Engineer: The target is a type II toxin-antitoxin system death-on-curing family toxin from Bacteroidota: MEYLTKKDIILINQMTIKQHGGNFVPPFNFLNESTVDYLIEAVGGELFGTPVYPKISDKAGLYMFNIISGHAFQDGNKRTGLEVVLLFLKLNDSILK

The starting antibody Fv, numbered sequentially along each chain, is: VH: EVQLVESGGGLVQPGGSLRLSCAASGFTISSYSIHWVRQAPGKGLEWVGAIILDFDSTNYADSVKGRFTISADTSKNTAYLQMNSLRAEDTAVYYCARIRGAYSFDAMAYWGQGTLVTVSS VL: DIQMTQSPSSLSASVGDRVTITCRASQVINNDLAWYQQKPGKAPKLLIYAADKLQSGVPSRFSGSGSGTDFTLTISSLQPEDFATYYCQQYYSIPVTFGQGTKVEIK

Structure prediction before any mutation:
Amino acid sequence: MEYLTKKDIILINQMTIKQHGGNFVPPFNFLNESTVDYLIEAVGGELFGTPVYPKISDKAGLYMFNIISGHAFQDGNKRTGLEVVLLFLKLNDSILK
Amino acid sequence: EVQLVESGGGLVQPGGSLRLSCAASGFTISSYSIHWVRQAPGKGLEWVGAIILDFDSTNYADSVKGRFTISADTSKNTAYLQMNSLRAEDTAVYYCARIRGAYSFDAMAYWGQGTLVTVSS
Amino acid sequence: DIQMTQSPSSLSASVGDRVTITCRASQVINNDLAWYQQKPGKAPKLLIYAADKLQSGVPSRFSGSGSGTDFTLTISSLQPEDFATYYCQQYYSIPVTFGQGTKVEIK
């Protein structure tokens, strides 16, 4: 299972703002940085050796929920959330089969 | 299994050119950044540059900027390091590497075996 | 550029010893610090990422600590296969930079 890093998510938000416009507050455009920190720790997390989010769809949902509903960034959350999930699914395409 | 295999190293004269290849298997390079790191004989590690294919973005160390070009051919799942205007200080083992994440700069979890480039008159 | 300084440059140790290697960054790099092991003629192998997180397949005798500018790699009980050169690396900013290395030799 291949996971995105915090730096990947930051870069995707930066690129979507650059391409589509929107508000950007330096240095990384965070509104709720802690929701991204939680996301990174939780998405691959295990409890007693068992994955907390075992399905790839559950993990994708966690990425999207924390970025969009968690209001991770000042702007571009919906597009960032979508692009993050698309990349996550792309990285793990062989597992989906 | 993720694997990277460098090739194309050899002996070249100062001012010459050489192209290195980094053949990837077990993952699709279009989804990742690919990094080049070199190590002069008996010396430490030096980052050379990287490519992020999805953003068509390249970055280079100042020591090689303007002389080296990183590119990729996704149909061959292969990255390239084109080295021009080679100097004696470019003599090194050249590694390609993939990071833990996809696009950004992170710890390099996967390395090739390296290929030796010797620049000598 | 962020300069990474390792200490010591080399050390001699016996099997079973606890080994500690330090790495200092010239500016704050948060947790963006990796440790690598390299044996002669081989590529570096990632041991630790994010300052204190163990890479998959790496023995638990390796651990990392620190944040900001000062970082430590610890080998709790040195094994024969641990005699190698160790590098720290920052990935906080471009260019990513490595420490000069620490050679761990058999006593």

Analyst: All structures and effects on binding here are computed predictions, not measurements.

Engineer: Is complex formation favoured or disfavoured by VH S104D?

Analyst: Disfavoured, the prediction says, so the starting design remains the incumbent. VH Ser104, in CDR-H3, hydrogen bonds to the target's Thr5 and Asp8 and rests against its Lys7. With aspartate there, the complex cannot be modelled reliably. A likely reason is that a hydroxyl can donate a hydrogen bond to Asp8, whereas a carboxylate cannot and brings a like charge.

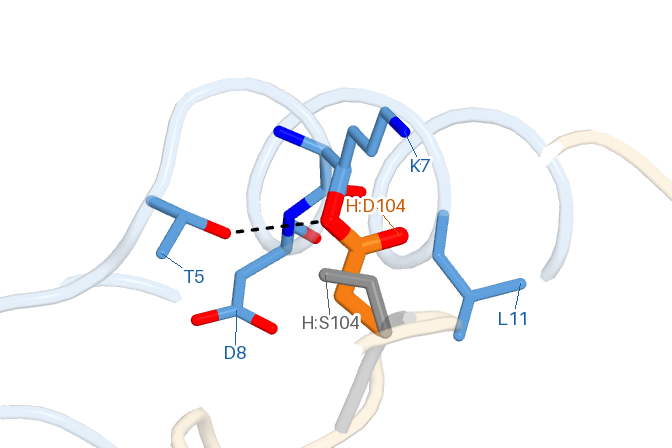
VH S104D near Thr5, Lys7, Asp8 and Leu11, with the old side chain gray, the new one orange and target residues blue. Each close-up shows one of several predicted models, with close polar atoms joined by dashes; the text goes by what most predictions agree on, which may be fewer bonds.

Engineer: Say we engineer D54H into VH. Gain, loss, or no real change in binding?

Analyst: A predicted gain, and this becomes the incumbent. VH Asp54, in CDR-H2, forms a salt bridge with the target's Lys90. Histidine instead hydrogen bonds to the target's Glu83 and lies against Leu87, perhaps helped by a ring that offers both a donor and a flat surface. VH Phe55 also gains contact with the target's Ile12, while VH Tyr103 exchanges Ile12 for Leu4.

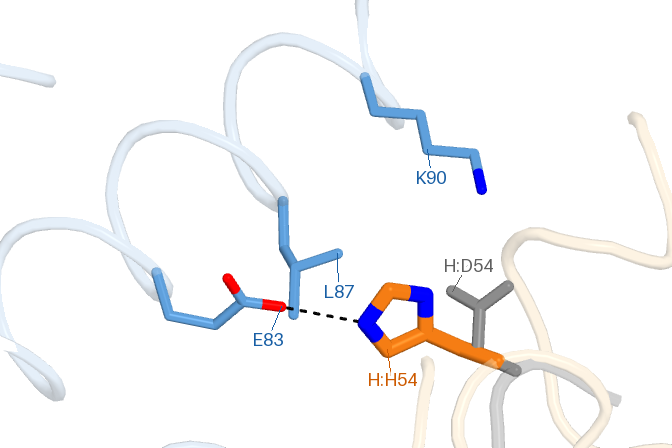
VH D54H with the target's Glu83, Leu87 and Lys90.

Engineer: Briefly: VH Y32R + VH F105E and binding?

Analyst: The pair is predicted to improve it, and both changes carry forward. In CDR-H1, VH Arg32 keeps the tyrosine's contact with the target's Leu91 and adds a salt bridge to Glu2. VH Phe105 only grazes the target's Lys7, whereas Glu105 hydrogen bonds to it through the backbone. VH Ser30 and Ser31 also engage the target's Lys90, though VH Ala102 loses its backbone bond to Asp8. The new charge pair is a plausible contributor, but neither change is isolated.

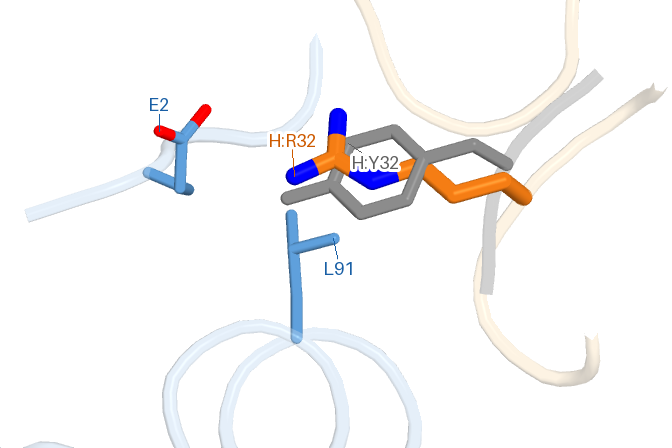
VH Y32R with the target's Glu2 and Leu91.

Engineer: Do VH R32Y + VL Y92F favour or disfavour the complex?

Analyst: They disfavour it in the model, so neither stays. VH Tyr32 still meets the target's Leu91, but the salt bridge to Glu2 is gone, as is the bond from VH Ser30 to the target's Lys90. VL Tyr92, in CDR-L3, only brushes the target's Lys7, and phenylalanine makes no lasting contact. I suspect the lost positive charge, though the VL change may contribute.

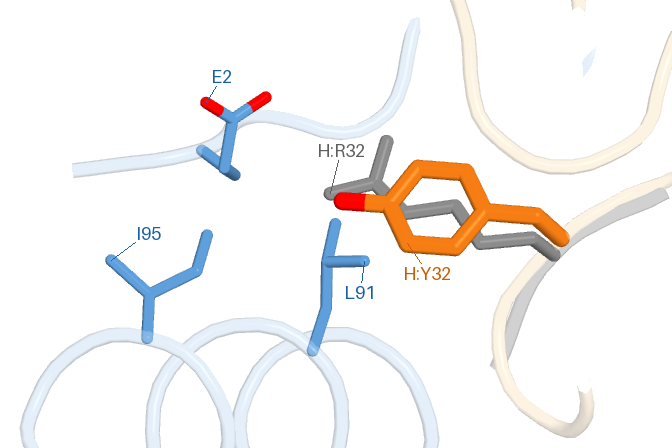
VH R32Y with the target's Glu2 and Leu91.

Engineer: Suppose VH S104D goes into this incumbent. Gain, loss, or no real change?

Analyst: A large predicted loss, and the serine stays. Here VH Ser104 nestles against the target's Lys7 and Asp8 and hydrogen bonds to their backbone. Aspartate leaves no dependable docking arrangement. The position seems too close to Asp8 to welcome an acid, even with a lysine nearby.

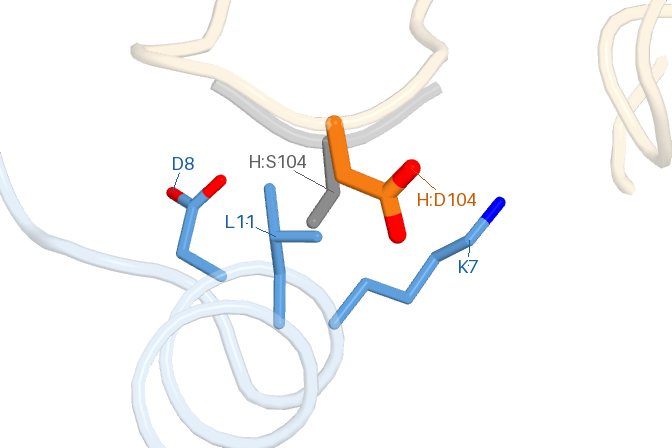
VH S104D with the target's Lys7, Asp8 and Leu11.

Engineer: What do VH S104D + VH E105Q do to binding?

Analyst: They are predicted to impair it, and the incumbent stands. VH Asp104 touches the target's Lys7 and Leu11 and keeps a backbone bond to Asp8, but the serine's side-chain bonds disappear. VH Gln105 loses the glutamate's backbone bond to the target's Lys7. The setback is smaller than with S104D alone on this incumbent, so removing the neighbouring negative charge may ease the repulsion.

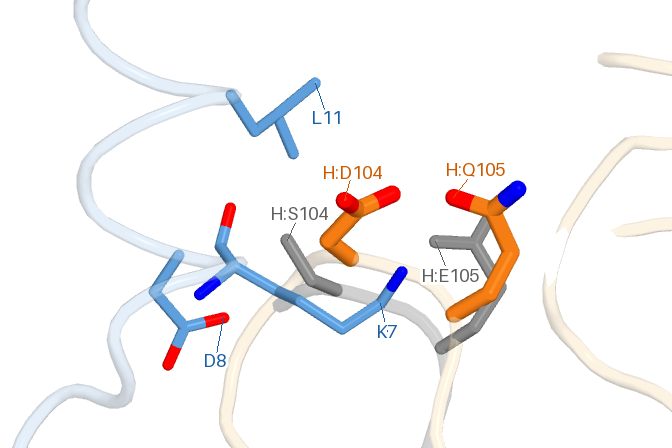
VH S104D + VH E105Q with the target's Lys7, Asp8 and Leu11.

Engineer: Is complex formation favoured or disfavoured by VH R32H?

Analyst: Disfavoured, by the prediction, so arginine remains. VH His32 preserves the contact with the target's Leu91 but loses the salt bridge to Glu2. Histidine is shorter and mostly uncharged at neutral pH. Tyrosine gives up the same bridge, and this single change strengthens the inference that arginine's reach and charge matter.

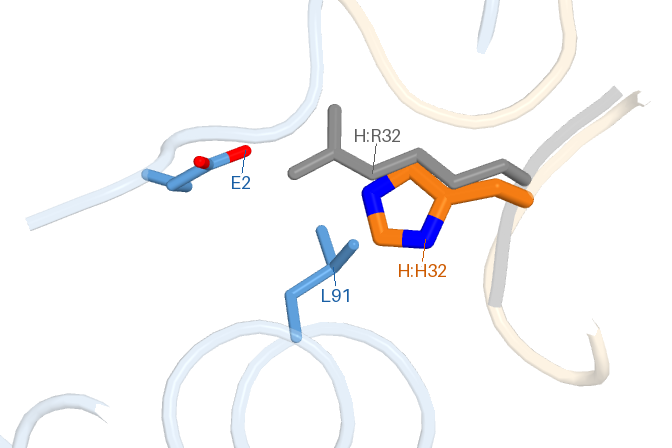
VH R32H with the target's Glu2 and Leu91.

Engineer: Say we make VH S31I + VH E105L. Gain, loss, or no real change?

Analyst: A computed gain, giving a new incumbent. VH Ser31 touches the target's Lys90 and Leu91, and isoleucine extends that to Leu87. VH Leu105 gives up the backbone bond to the target's Lys7 and scarcely reaches it. In CDR-H3, Ala102, Tyr103 and Ser104 gain contacts with the target's Leu87, Ile12 and Thr5 respectively, while VH Ser30, Arg32 and His54 lose some. Either the added nonpolar surface or the removal of an acid near the target's Asp8 could be responsible.

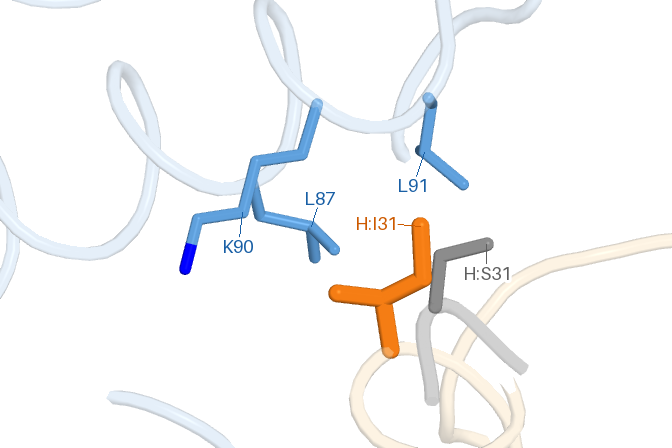
VH S31I with the target's Leu87, Lys90 and Leu91.

Engineer: Briefly: VH I29F + VH S104D and binding?

Analyst: Predicted to impair it severely, so both are dropped. VH Ile29, in CDR-H1, has no regular contact with the target, while VH Ser104 bonds to the target's Thr5 and Asp8. The changed complex is too uncertain to read contacts from. The aspartate's earlier behaviour could account for that, which leaves the effect of Phe29 unknown.

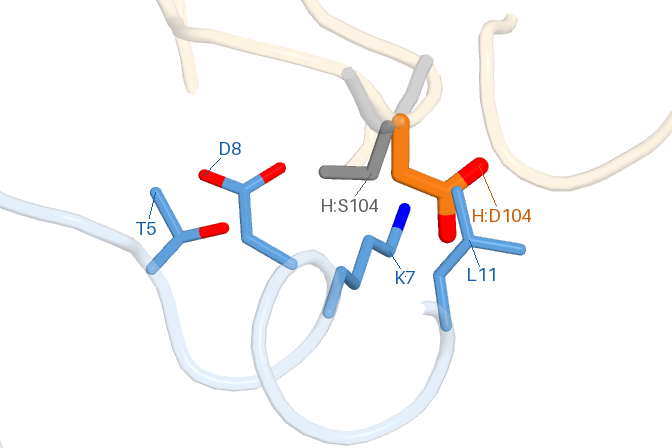
VH S104D with the target's Thr5, Lys7, Asp8 and Leu11.

Engineer: Is the complex favoured or disfavoured by VH S104D + VL N30D?

Analyst: Strongly disfavoured in the model, and the incumbent holds. VL position 30, in CDR-L1, makes no consistent target contact with either side chain. VH Asp104 sits against the target's Lys7 and Leu11 and retains the backbone bond to Asp8, but loses the hydroxyl's bonds to Thr5 and Asp8. VH Ala102 and Tyr103 also lose the target's Leu87 and Ile12, so the disturbance appears to spread along the loop despite some contacts gained elsewhere.

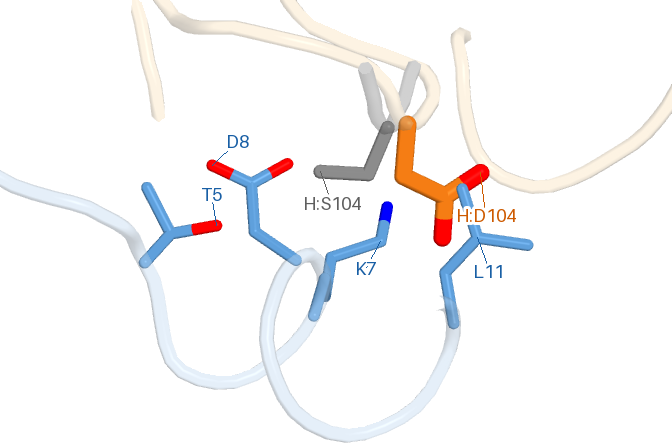
VH S104D with the target's Thr5, Lys7, Asp8 and Leu11.

Engineer: Say we introduce VH A102L + VH S104D. Gain, loss, or no real change?

Analyst: A large computed loss, and neither is kept. VH Ala102 fits against the target's Leu87 and Leu91, close to where VH Ser104 bonds to the target's Thr5 and Asp8. With both replaced, the prediction finds no trustworthy placement for the antibody. This design cannot separate the added bulk from the added charge.

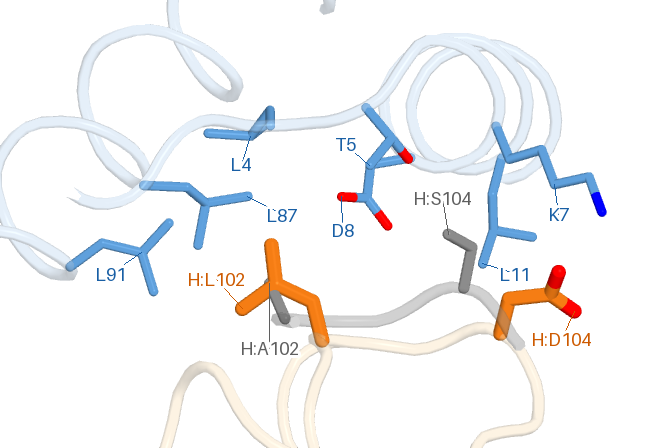
VH A102L + VH S104D with the target's Thr5, Asp8, Leu87 and Leu91.

Engineer: And VH A102L by itself, what does that do to binding?

Analyst: It is predicted to impair it greatly, so alanine stays. VH Leu102 keeps the target's Leu91, loses Leu87 and presses against Leu4 and Asp8. Next door, VH Tyr103 loses its backbone bond to the target's Asp8 and its contact with Ile12, and VH Ser104 lets go of the target's Thr5. Leucine suits a hydrophobic patch chemically, but here it seems large enough to shift the loop.

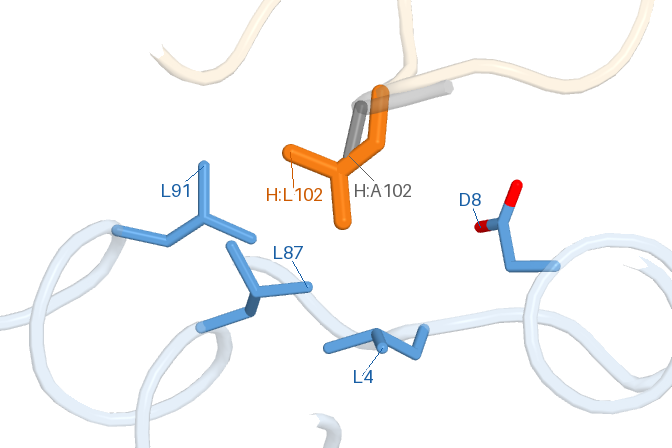
VH A102L with the target's Leu4, Asp8, Leu87 and Leu91.

Engineer: Is complex formation favoured or disfavoured by VL I94L?

Analyst: Neither; predicted formation is about the same, and the incumbent stays. Neither isoleucine nor leucine at this CDR-L3 position has a persistent contact with the target, so a swap between such similar side chains presumably has little to act on.

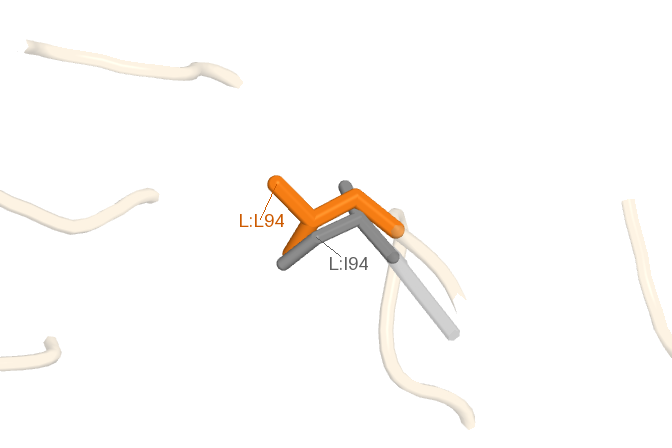
VL I94L, with no target residue close enough to be drawn.

Engineer: Suppose we combine VH S104D + VL S93D. Gain, loss, or no real change?

Analyst: A large loss is predicted, and both are discarded. VL position 93, in CDR-L3, forms no stable target contact before or after. VH Asp104 again lies against the target's Lys7 and Leu11, keeping the backbone bond to Asp8 without the serine's side-chain bonds. That is the likelier cause, and a new contact between VH Phe55 and the target's Leu11 does not make up for it.

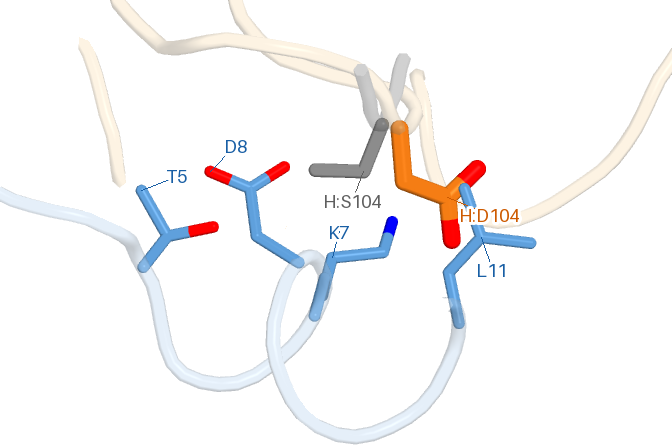
VH S104D with the target's Thr5, Lys7, Asp8 and Leu11.

Engineer: Briefly: VH S104D + VH L105F and binding?

Analyst: Expected to impair it sharply, leaving the incumbent in place. VH Leu105 only skims the target's Lys7, and restoring the original phenylalanine alongside Asp104 gives no credible model of the complex. Replacing the hydroxyl beside the target's Asp8 with an acid remains the simplest explanation.

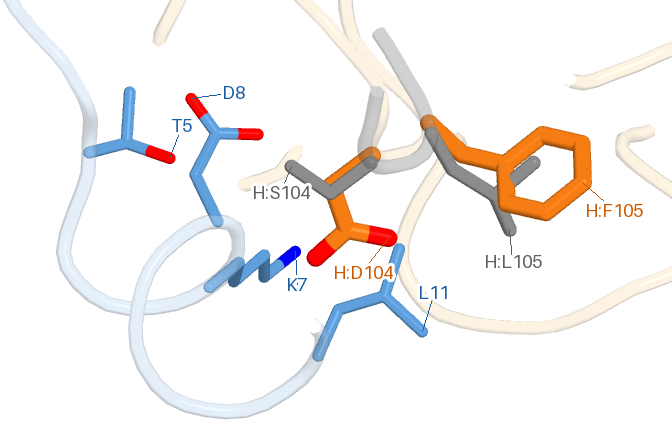
VH S104D + VH L105F with the target's Thr5, Lys7, Asp8 and Leu11.

Engineer: Do VH I31S + VH H54D favour or disfavour the complex?

Analyst: They favour it in the prediction, and this becomes the incumbent. Both restore starting residues. VH Ser31 keeps the target's Lys90 but gives up Leu87 and Leu91, while VH Asp54 trades the hydrogen bond to the target's Glu83 for a salt bridge with Lys90. VH Ser30 also bonds to that lysine, VH Arg32 regains the target's Leu91, and VH Ile52 meets the target's Met15. A polar cluster around Lys90 may be the advantage. Histidine helps in the starting design, so its value may depend on its neighbours, but this pair does not isolate it.

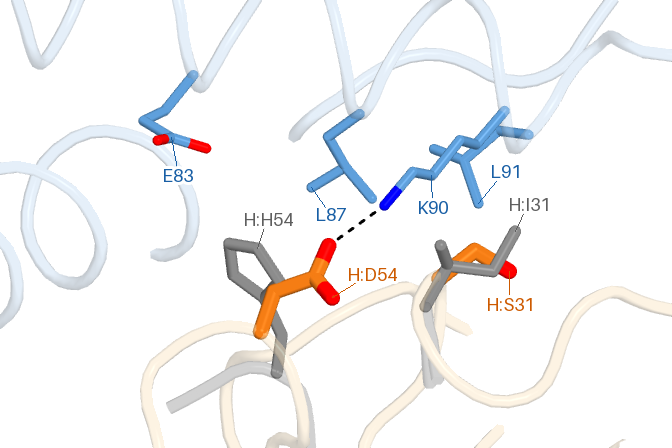
VH I31S + VH H54D with the target's Glu83, Leu87, Lys90 and Leu91.

Engineer: Say we engineer in VH S31W + VH A102M. Gain, loss, or no real change?

Analyst: A large predicted loss, so the incumbent is retained. VH Ser31 lies against the target's Lys90, and VH Ala102 against its Leu87 and Leu91. With both enlarged, no convincing complex emerges. Crowding at 102 would agree with the leucine result, though the tryptophan could also be responsible.

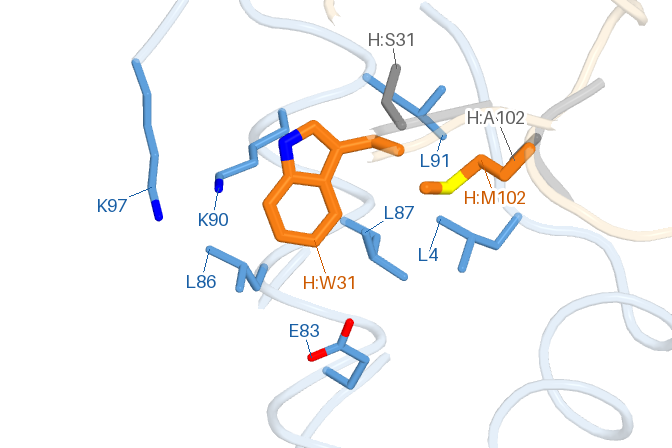
VH S31W + VH A102M with the target's Leu87, Lys90 and Leu91.

Engineer: Which design comes out best overall?

Analyst: The incumbent, which differs from the start only by VH Y32R + VH F105L. It is predicted to bind far better, with a confidently modelled interface: VH: EVQLVESGGGLVQPGGSLRLSCAASGFTISSRSIHWVRQAPGKGLEWVGAIILDFDSTNYADSVKGRFTISADTSKNTAYLQMNSLRAEDTAVYYCARIRGAYSLDAMAYWGQGTLVTVSS VL: DIQMTQSPSSLSASVGDRVTITCRASQVINNDLAWYQQKPGKAPKLLIYAADKLQSGVPSRFSGSGSGTDFTLTISSLQPEDFATYYCQQYYSIPVTFGQGTKVEIK

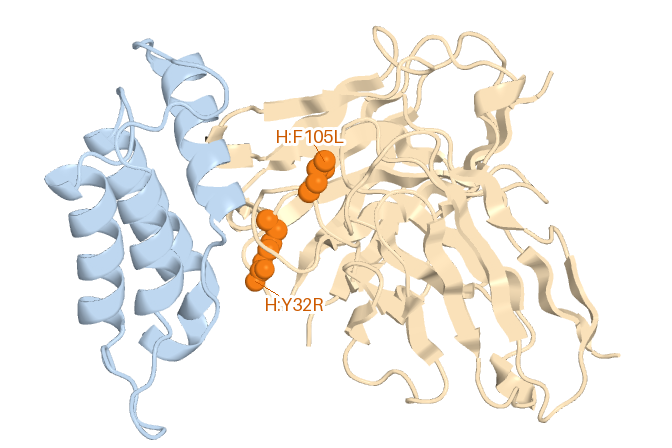
The whole final complex, with the target pale blue, the binder pale orange and side chains that differ from the start as orange spheres.

Engineer: So what does this target want from a binder?

Analyst: The predictions favour a closely fitting CDR-H3 against the target's helices. That means a small residue, alanine, at VH 102 beside the target's Leu87 and Leu91, and serine at VH 104 to hydrogen bond with the target's Asp8. Between them, VH Tyr103 bonds to that aspartate through its backbone and covers the target's Ile12, Met15 and Leu87. VH Ile52 and Phe55 add nonpolar contact around the target's Met15, although none of these three is varied.

Around that core, they favour complementary charges: arginine at VH 32 for the target's Glu2, and aspartate at VH 54, with VH Ser30 and Ser31, for its Lys90. Histidine is also viable at VH 54. The unchanged VL Asp32 pairs with the target's Lys7. Leucine at VH 105 belongs to the best design, but its own contribution is unresolved.

The predictions argue against aspartate at VH 104, bulk at VH 102, and giving up the positive charge at VH 32.